# Mutations in a minibinder against a bacterial heavy metal-responsive regulator

The target is a bacterial heavy metal-responsive transcriptional regulator, possibly one domain of the full protein.

Target sequence: MKARAPITGARLLAGEVAKELGVGVQTLHFYEQQQLIPRPPRSESGYRLYPLEIIGRLRFIRKAQALGFSLDEIKEILGLVKQGTSPCGAVQKAMTQKLEEVDRRLEKLRGFRSELASLVAQAATLSVQKADARVCSIVEEAPPLADSSVTRPRLSRKNKPRGN

The site combines helical residues, including A14, V25, Q26, T27, H29, F30 and Q33, with a loop stretch bearing R39, R42, Y47 and R48. A 75-residue minibinder meets it through helices 1 and 3.

Starting binder: QSEVEGMTVDDFFERLDYFLEKGKMEEAKRFFREYVKVNPKEEVIEYFEENRSDIEAIYDEEELAFLEKLIEELQ

Backbone model:
């Protein structure tokens, strides 16, 4: 089918846009519903018709989401660009706050890595001390897990034995 | 064959959305069933699951229940 009206500029079907971005068409519908992109006109057959410029906007939205920006933060940035206002202060503040969040996540991951490395070293020591070919001594000699009958079990607790 | 044979799964879901938006549930059901007669139903199931979070975000409870039932009938 060739649903065609005279239009200035190239138009893309939702399936073409979705393929270019590596997403489903529902992702585009979601962005439309969230007002991150304008509602596109439809063809006679009911298919959405996107201007070619939408690709750049969608790539920005996806990149910002991957960096951890919320939809509201993205919408604010897009609104500043549309108004021709210099967004430098607001964008810089948002990026600074996001960098701080990323730094906090890196610290947590680094801590987890340290705990795992310690557990691996402990397991190696236990295996060396047990020469008998019984059941794996890591399982038998590991400290019991913290009592999880309380409301908030923790995976690593300094003042309690580790689980079996 | 049919006008839906060889239609991409993206275009299939785009047109399905049009029927749902217009409240044409019987037409949507008929279109869905015509598509899966001549195209791989596994592709439809996989696409639905890959996009489940967005599908759940854009459709109301009645539309979701409708889609879920059709997907379940394929499995």
């Amino acid at each position: 089918m060739k649903a065609r009206a005279p239009i200035t500029g190239a138009r893309l079907l939702a399936g073409e846009v979705a393929k270019e971005l590596g997403v489903g068409v529902q992702t585009l519908h979601f962005y439309e519903q969230q007002q991150l992109i304008p509602r596109p006109p439809r063809s006679e057959s009911g298919y959405r018709l996107y201007p070619l410029e939408i690709i750049g906007r969608l790539r920005f939205i996806r990149k910002a989401q991957a960096l951890g920006f919320s939809l509201d933060e993205i919408k604010e940035i897009l609104g500043l660009v549309k108004q021709g206002t210099s967004p430098c202060g607001a964008v810089q503040k948002a990026m600074t706050q996001k960098l701080e969040e990323v730094d906090r996540r890196l610290e947590k991951l680094r801590g987890f890595r340290s705990e795992l490395a310690s557990l691996v070293a402990q397991a190696a020591t236990l295996s060396v001390q047990k020469a008998d070919a019984r059941v794996c001594s890591i399982v038998e000699e590991a400290p019991p897990l913290a009592d999880s009958s309380v409301t908030r079990p923790r995976l690593s607790r300094k003042n309690k034995p580790r689980g079996n | 064959q049919s006008e839906v044979e060889g239609m991409t799964v993206d275009d299939f879901f785009e047109r399905l959305d049009y029927f749902l938006e217009k409240g044409k549930m019987e037409e949507a059901k008929r279109f869905f069933r015509e598509y899966v007669k001549v195209n791989p139903k596994e592709e439809v199931i996989e696409y639905f699951e890959e996009n489940r979070s967005d599908i759940e975000a854009i459709y109301d409870e009645e539309e979701l229940a409708f889609l879920e039932k059709l997907i379940e009938e394929l499995q």

All structures here are modelled, and their binding effects are computed rather than measured. Mutations always refer to the binder, and each variant is built on, and compared with, the current lead.

## Y18T

Y18, in helix 1, rests against target G46. Threonine leaves predicted binding about the same, and the starting design stays. T18 only grazes G46 and nearby hydrogen bonds rearrange, suggesting that the ring contributes little.

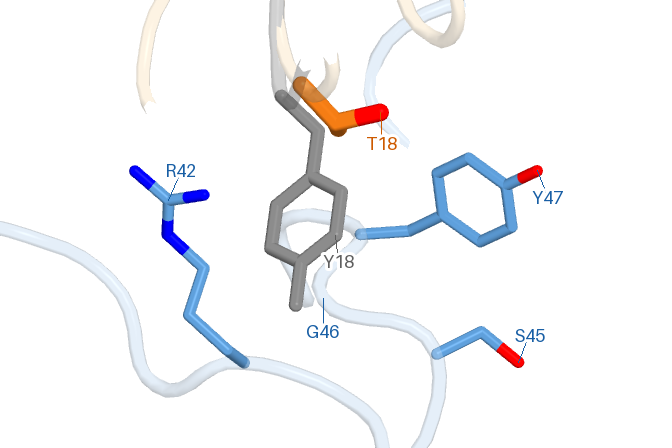
Y18T near target R42, S45, G46 and Y47, with the old side chain gray, the new one orange and the target blue. These views use one predicted model apiece and draw its polar contacts as dashes; the discussion ignores those that don't recur across predictions.

## D10N and I58V

D10, in helix 1, touches target G15 and V25, while I58, in helix 3, lies against Q26, H29, F30 and Q33. The pair is expected to help, and becomes the current lead. Neutral N10 hydrogen-bonds to the V25 backbone. The smaller V58 stops packing against Q33 but keeps its backbone hydrogen bond to it. Either mutation could account for the gain.

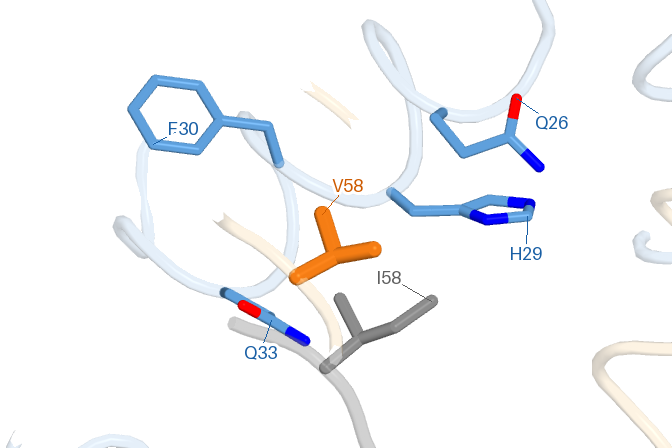
I58V beside target Q26, H29, F30 and Q33.

## F13G

F13, in helix 1, only brushes target V25 and Q26. Glycine brings a large predicted loss and is rejected. No reliable bound arrangement emerges. Such light contacts hardly explain this, but the ring may support the binder's fold, and glycine tends to destabilize helices.

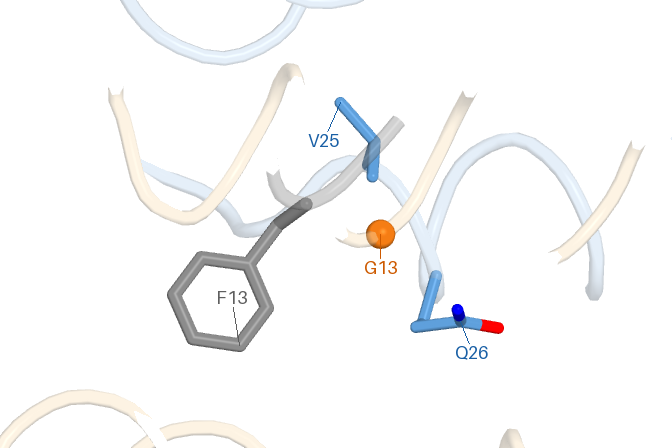
F13G near target V25 and Q26.

## V58Q

V58 sits against target Q26, H29 and F30. With glutamine, the variant is a far poorer predicted binder and is dropped. Q58 hydrogen-bonds to H29 and touches Q33 but leaves Q26 and F30. The polar bond probably cannot replace the nonpolar packing.

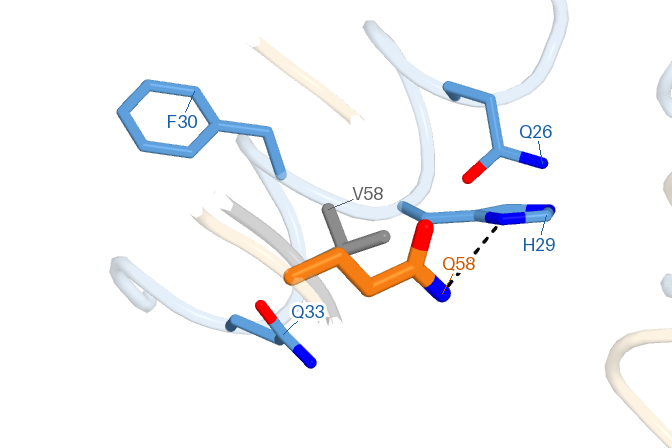
V58Q among target Q26, H29, F30 and Q33.

## Y47D

The binder's Y47, in helix 3, covers target G24 and Q26 and hydrogen-bonds to Q26 and the V25 backbone. The predicted effect of aspartate is strongly negative, so tyrosine stays. The model cannot place this variant with confidence; either the lost ring or the added charge could be responsible.

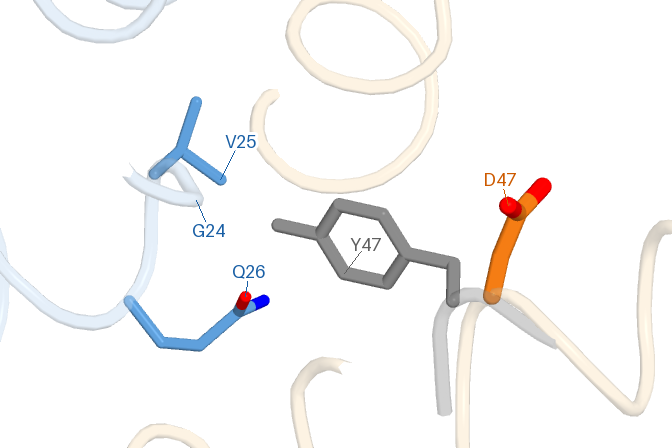
Y47D near target G24, V25 and Q26, with the variant laid onto the earlier design's pose.

## V58E

Glutamate replaces the valine that contacts target Q26, H29 and F30. This is expected to reduce affinity, and V58 is retained. E58 hydrogen-bonds to H29 but, like glutamine, gives up Q26 and F30, again suggesting a preference for nonpolar packing.

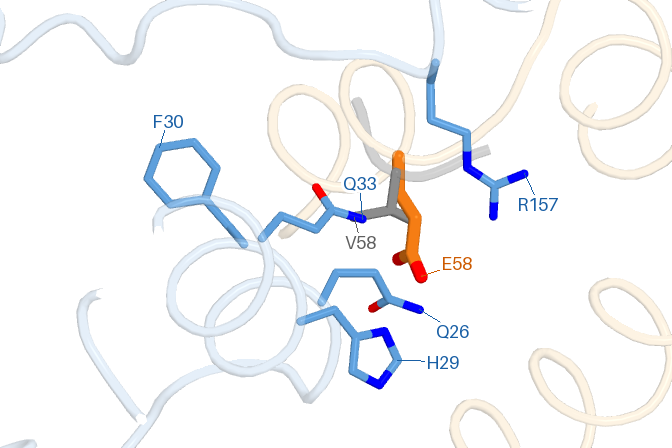
V58E with target Q26, H29, F30, Q33 and R157.

## D17V

D17, in helix 1, touches target H29 and forms salt bridges with R42, R48 and R162. Valine is expected to hurt and is not kept. V17 still meets H29 but cannot pair with arginine. Binder E21 picks up R48 while losing R39, which apparently does not compensate.

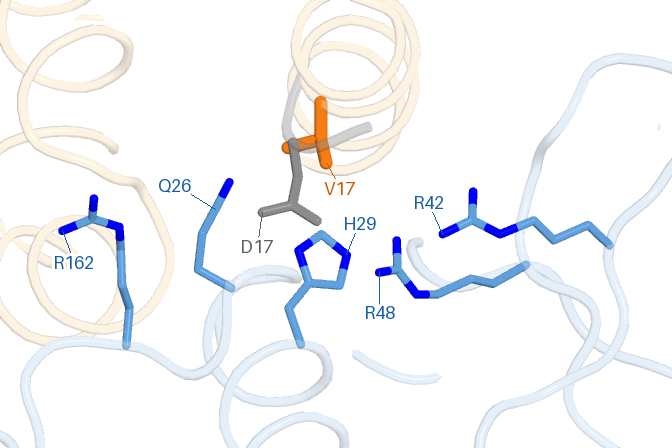
D17V with target Q26, H29, R42, R48 and R162.

## Y47S

Serine replaces the binder tyrosine that engages target G24, V25 and Q26. The result is a predicted gain, making this the current lead. S47 scarcely reaches Q26, but binder F13 and N51 now pack against that residue, and D54 reaches target F30. Removing the ring may let the helices settle closer. Aspartate's earlier loss therefore probably reflects its charge more than its small size.

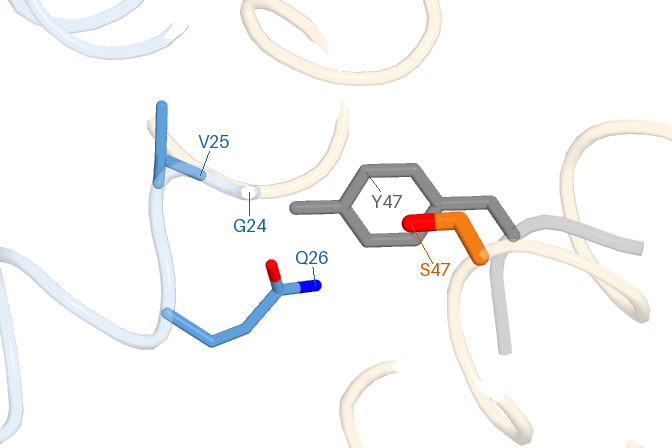
Y47S near target G24, V25 and Q26.

## E14D

E14, in helix 1, contacts target A14 and Y47, hydrogen-bonds to H29 and the R48 backbone, and forms a salt bridge with R48. Aspartate makes little predicted difference, so E14 remains. D14 loses target Y47 but preserves the polar bonds, which likely matter more than side-chain length.

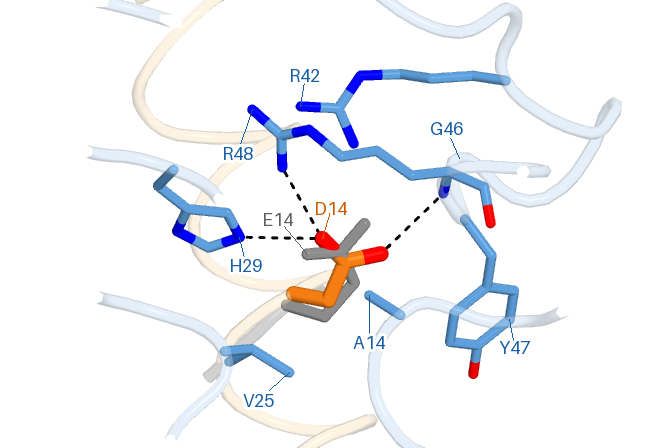
E14D among target A14, V25, H29, R42, G46, Y47 and R48.

## S47D and A57T

In helix 3, S47 lies just within reach of target Q26, and A57 rests on F30. Together, the mutations are expected to hurt badly, and both are discarded. No dependable pose is found. Aspartate at 47 gave a similar result alone, making it the likelier cause, but threonine's own effect is unknown.

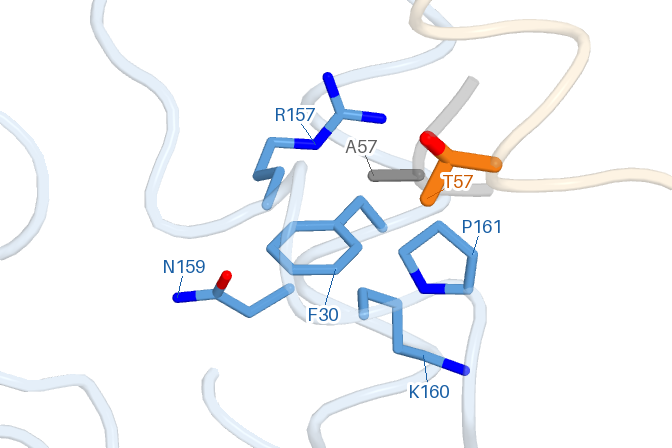
A57T with target F30, R157, N159, K160 and P161.

## F13V

In the current lead, F13 leans on target Q26. Valine yields a poorer predicted binder and is set aside. V13 touches both V25 and Q26, so lost contacts do not explain the result. As with glycine, the binder may miss the ring's bulk.

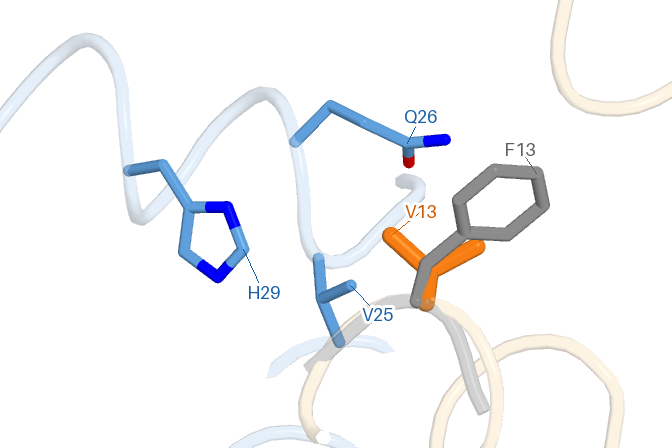
F13V near target V25, Q26 and H29.

## D54H

D54, in helix 3, contacts target Q26, T27 and F30 and hydrogen-bonds to T27. Histidine is expected to enhance affinity and joins the current lead. H54 keeps these contacts, while binder S47 and N51 gain hydrogen bonds to Q26. A largely neutral ring may suit the surface beside F30 better than a carboxylate does.

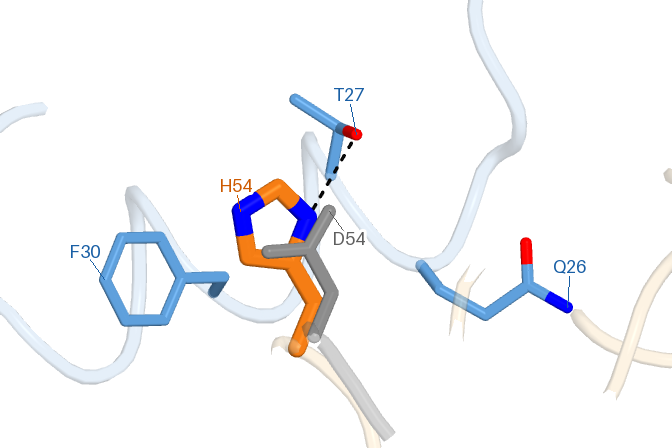
D54H beside target Q26, T27 and F30.

## E14D with H54 present

E14 still touches target A14 and Y47 and bonds to H29 and R48. The predicted effect of aspartate is again neutral, and E14 stays. D14 trades target Y47 for V25 with its polar bonds intact, so either acid appears to serve.

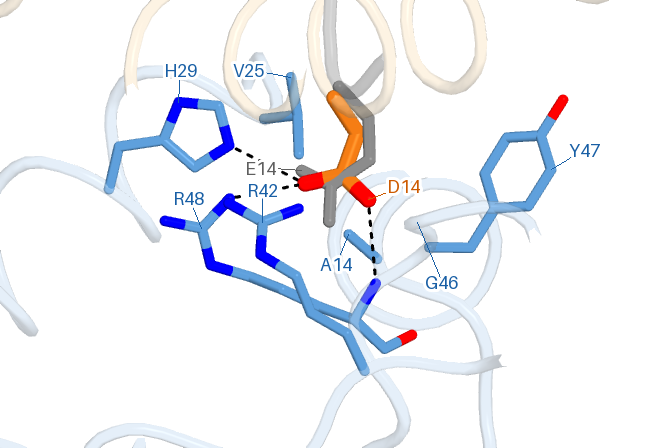
E14D with target A14, V25, H29, R42, G46, Y47 and R48.

## I55W

I55, in helix 3, packs against target Q26. Tryptophan is expected to reduce affinity sharply and is rejected. W55 still meets Q26, but binder S47 loses its hydrogen bond there. The bulky ring may crowd this region or disturb the binder's own packing.

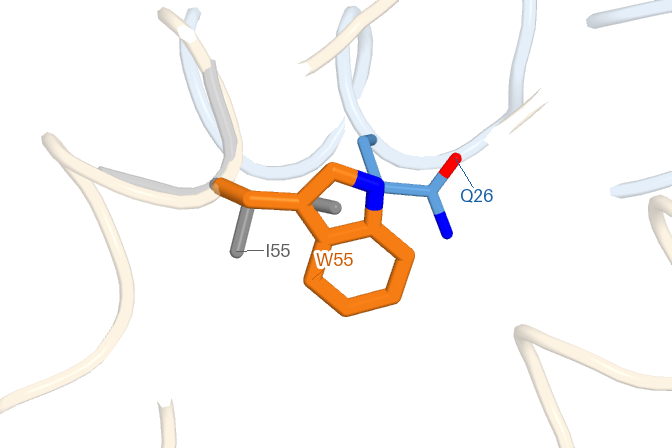
I55W beside target Q26.

## V58D

V58 now rests on target H29 and F30. Aspartate gives a predicted loss and is not adopted. D58 leaves both residues for a salt bridge with R162, near the target's C-terminus, and binder N51 loses its hydrogen bond to Q26. As with the other polar replacements, lost packing on F30 is a plausible cause.

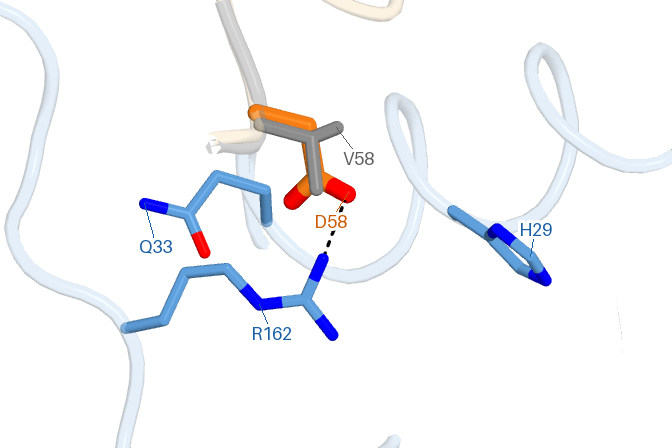
V58D with target H29, Q33 and R162, with the old binder laid onto the new pose.

## Y59T

Y59, in the loop after helix 3, makes only glancing contact with target H29. The predicted effect of threonine is negative, so tyrosine is kept. T59 has no consistent target contact, and binder S47 and N51 lose their hydrogen bonds to Q26. The tyrosine may help position helix 3.

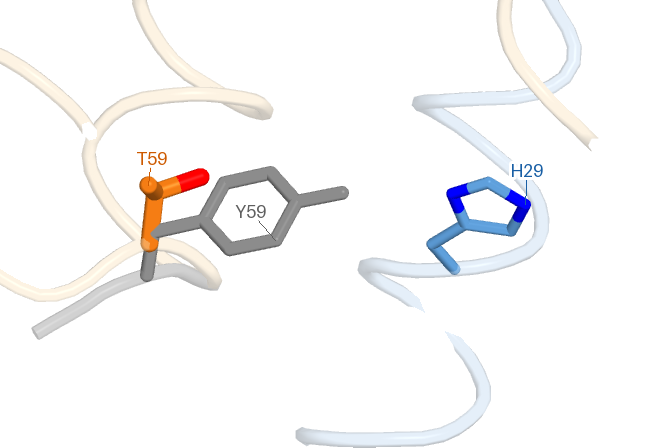
Y59T near target H29.

## The final design and the target's preferences

The best design carries D10N, Y47S, D54H and I58V. It is a far better predicted binder than the start, with a confidently modelled interface.

Final binder: QSEVEGMTVNDFFERLDYFLEKGKMEEAKRFFREYVKVNPKEEVIESFEENRSHIEAVYDEEELAFLEKLIEELQ

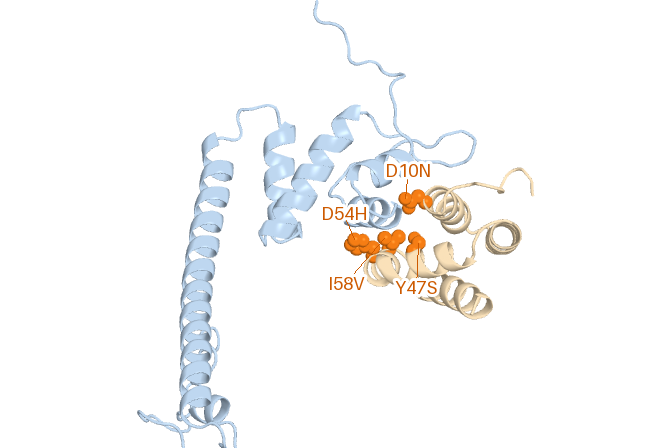
The final complex, with the target pale blue, the binder pale orange and side chains that differ from the start as orange spheres.

In helix 1, the predictions favor acids facing the target's arginines: glutamate or aspartate at 14 for R48 and H29, and aspartate at 17 for R42 and R48. Binder E21 also pairs with R39 and R42, though it is never varied. Position 13 prefers phenylalanine to smaller residues, while 18 tolerates threonine. N10 bonds to the target's V25 backbone, but its benefit cannot be separated from that of V58.

In helix 3, the predictions favor small, neutral serine at 47, which joins N51 in hydrogen-bonding to target Q26. They also favor histidine at 54 beside T27 and F30, and a compact nonpolar residue at 58 against H29 and F30. They argue against aspartate at 47, tryptophan at 55, polar or acidic residues at 58, and shrinking F13 or Y59, even though those rings touch little of the target.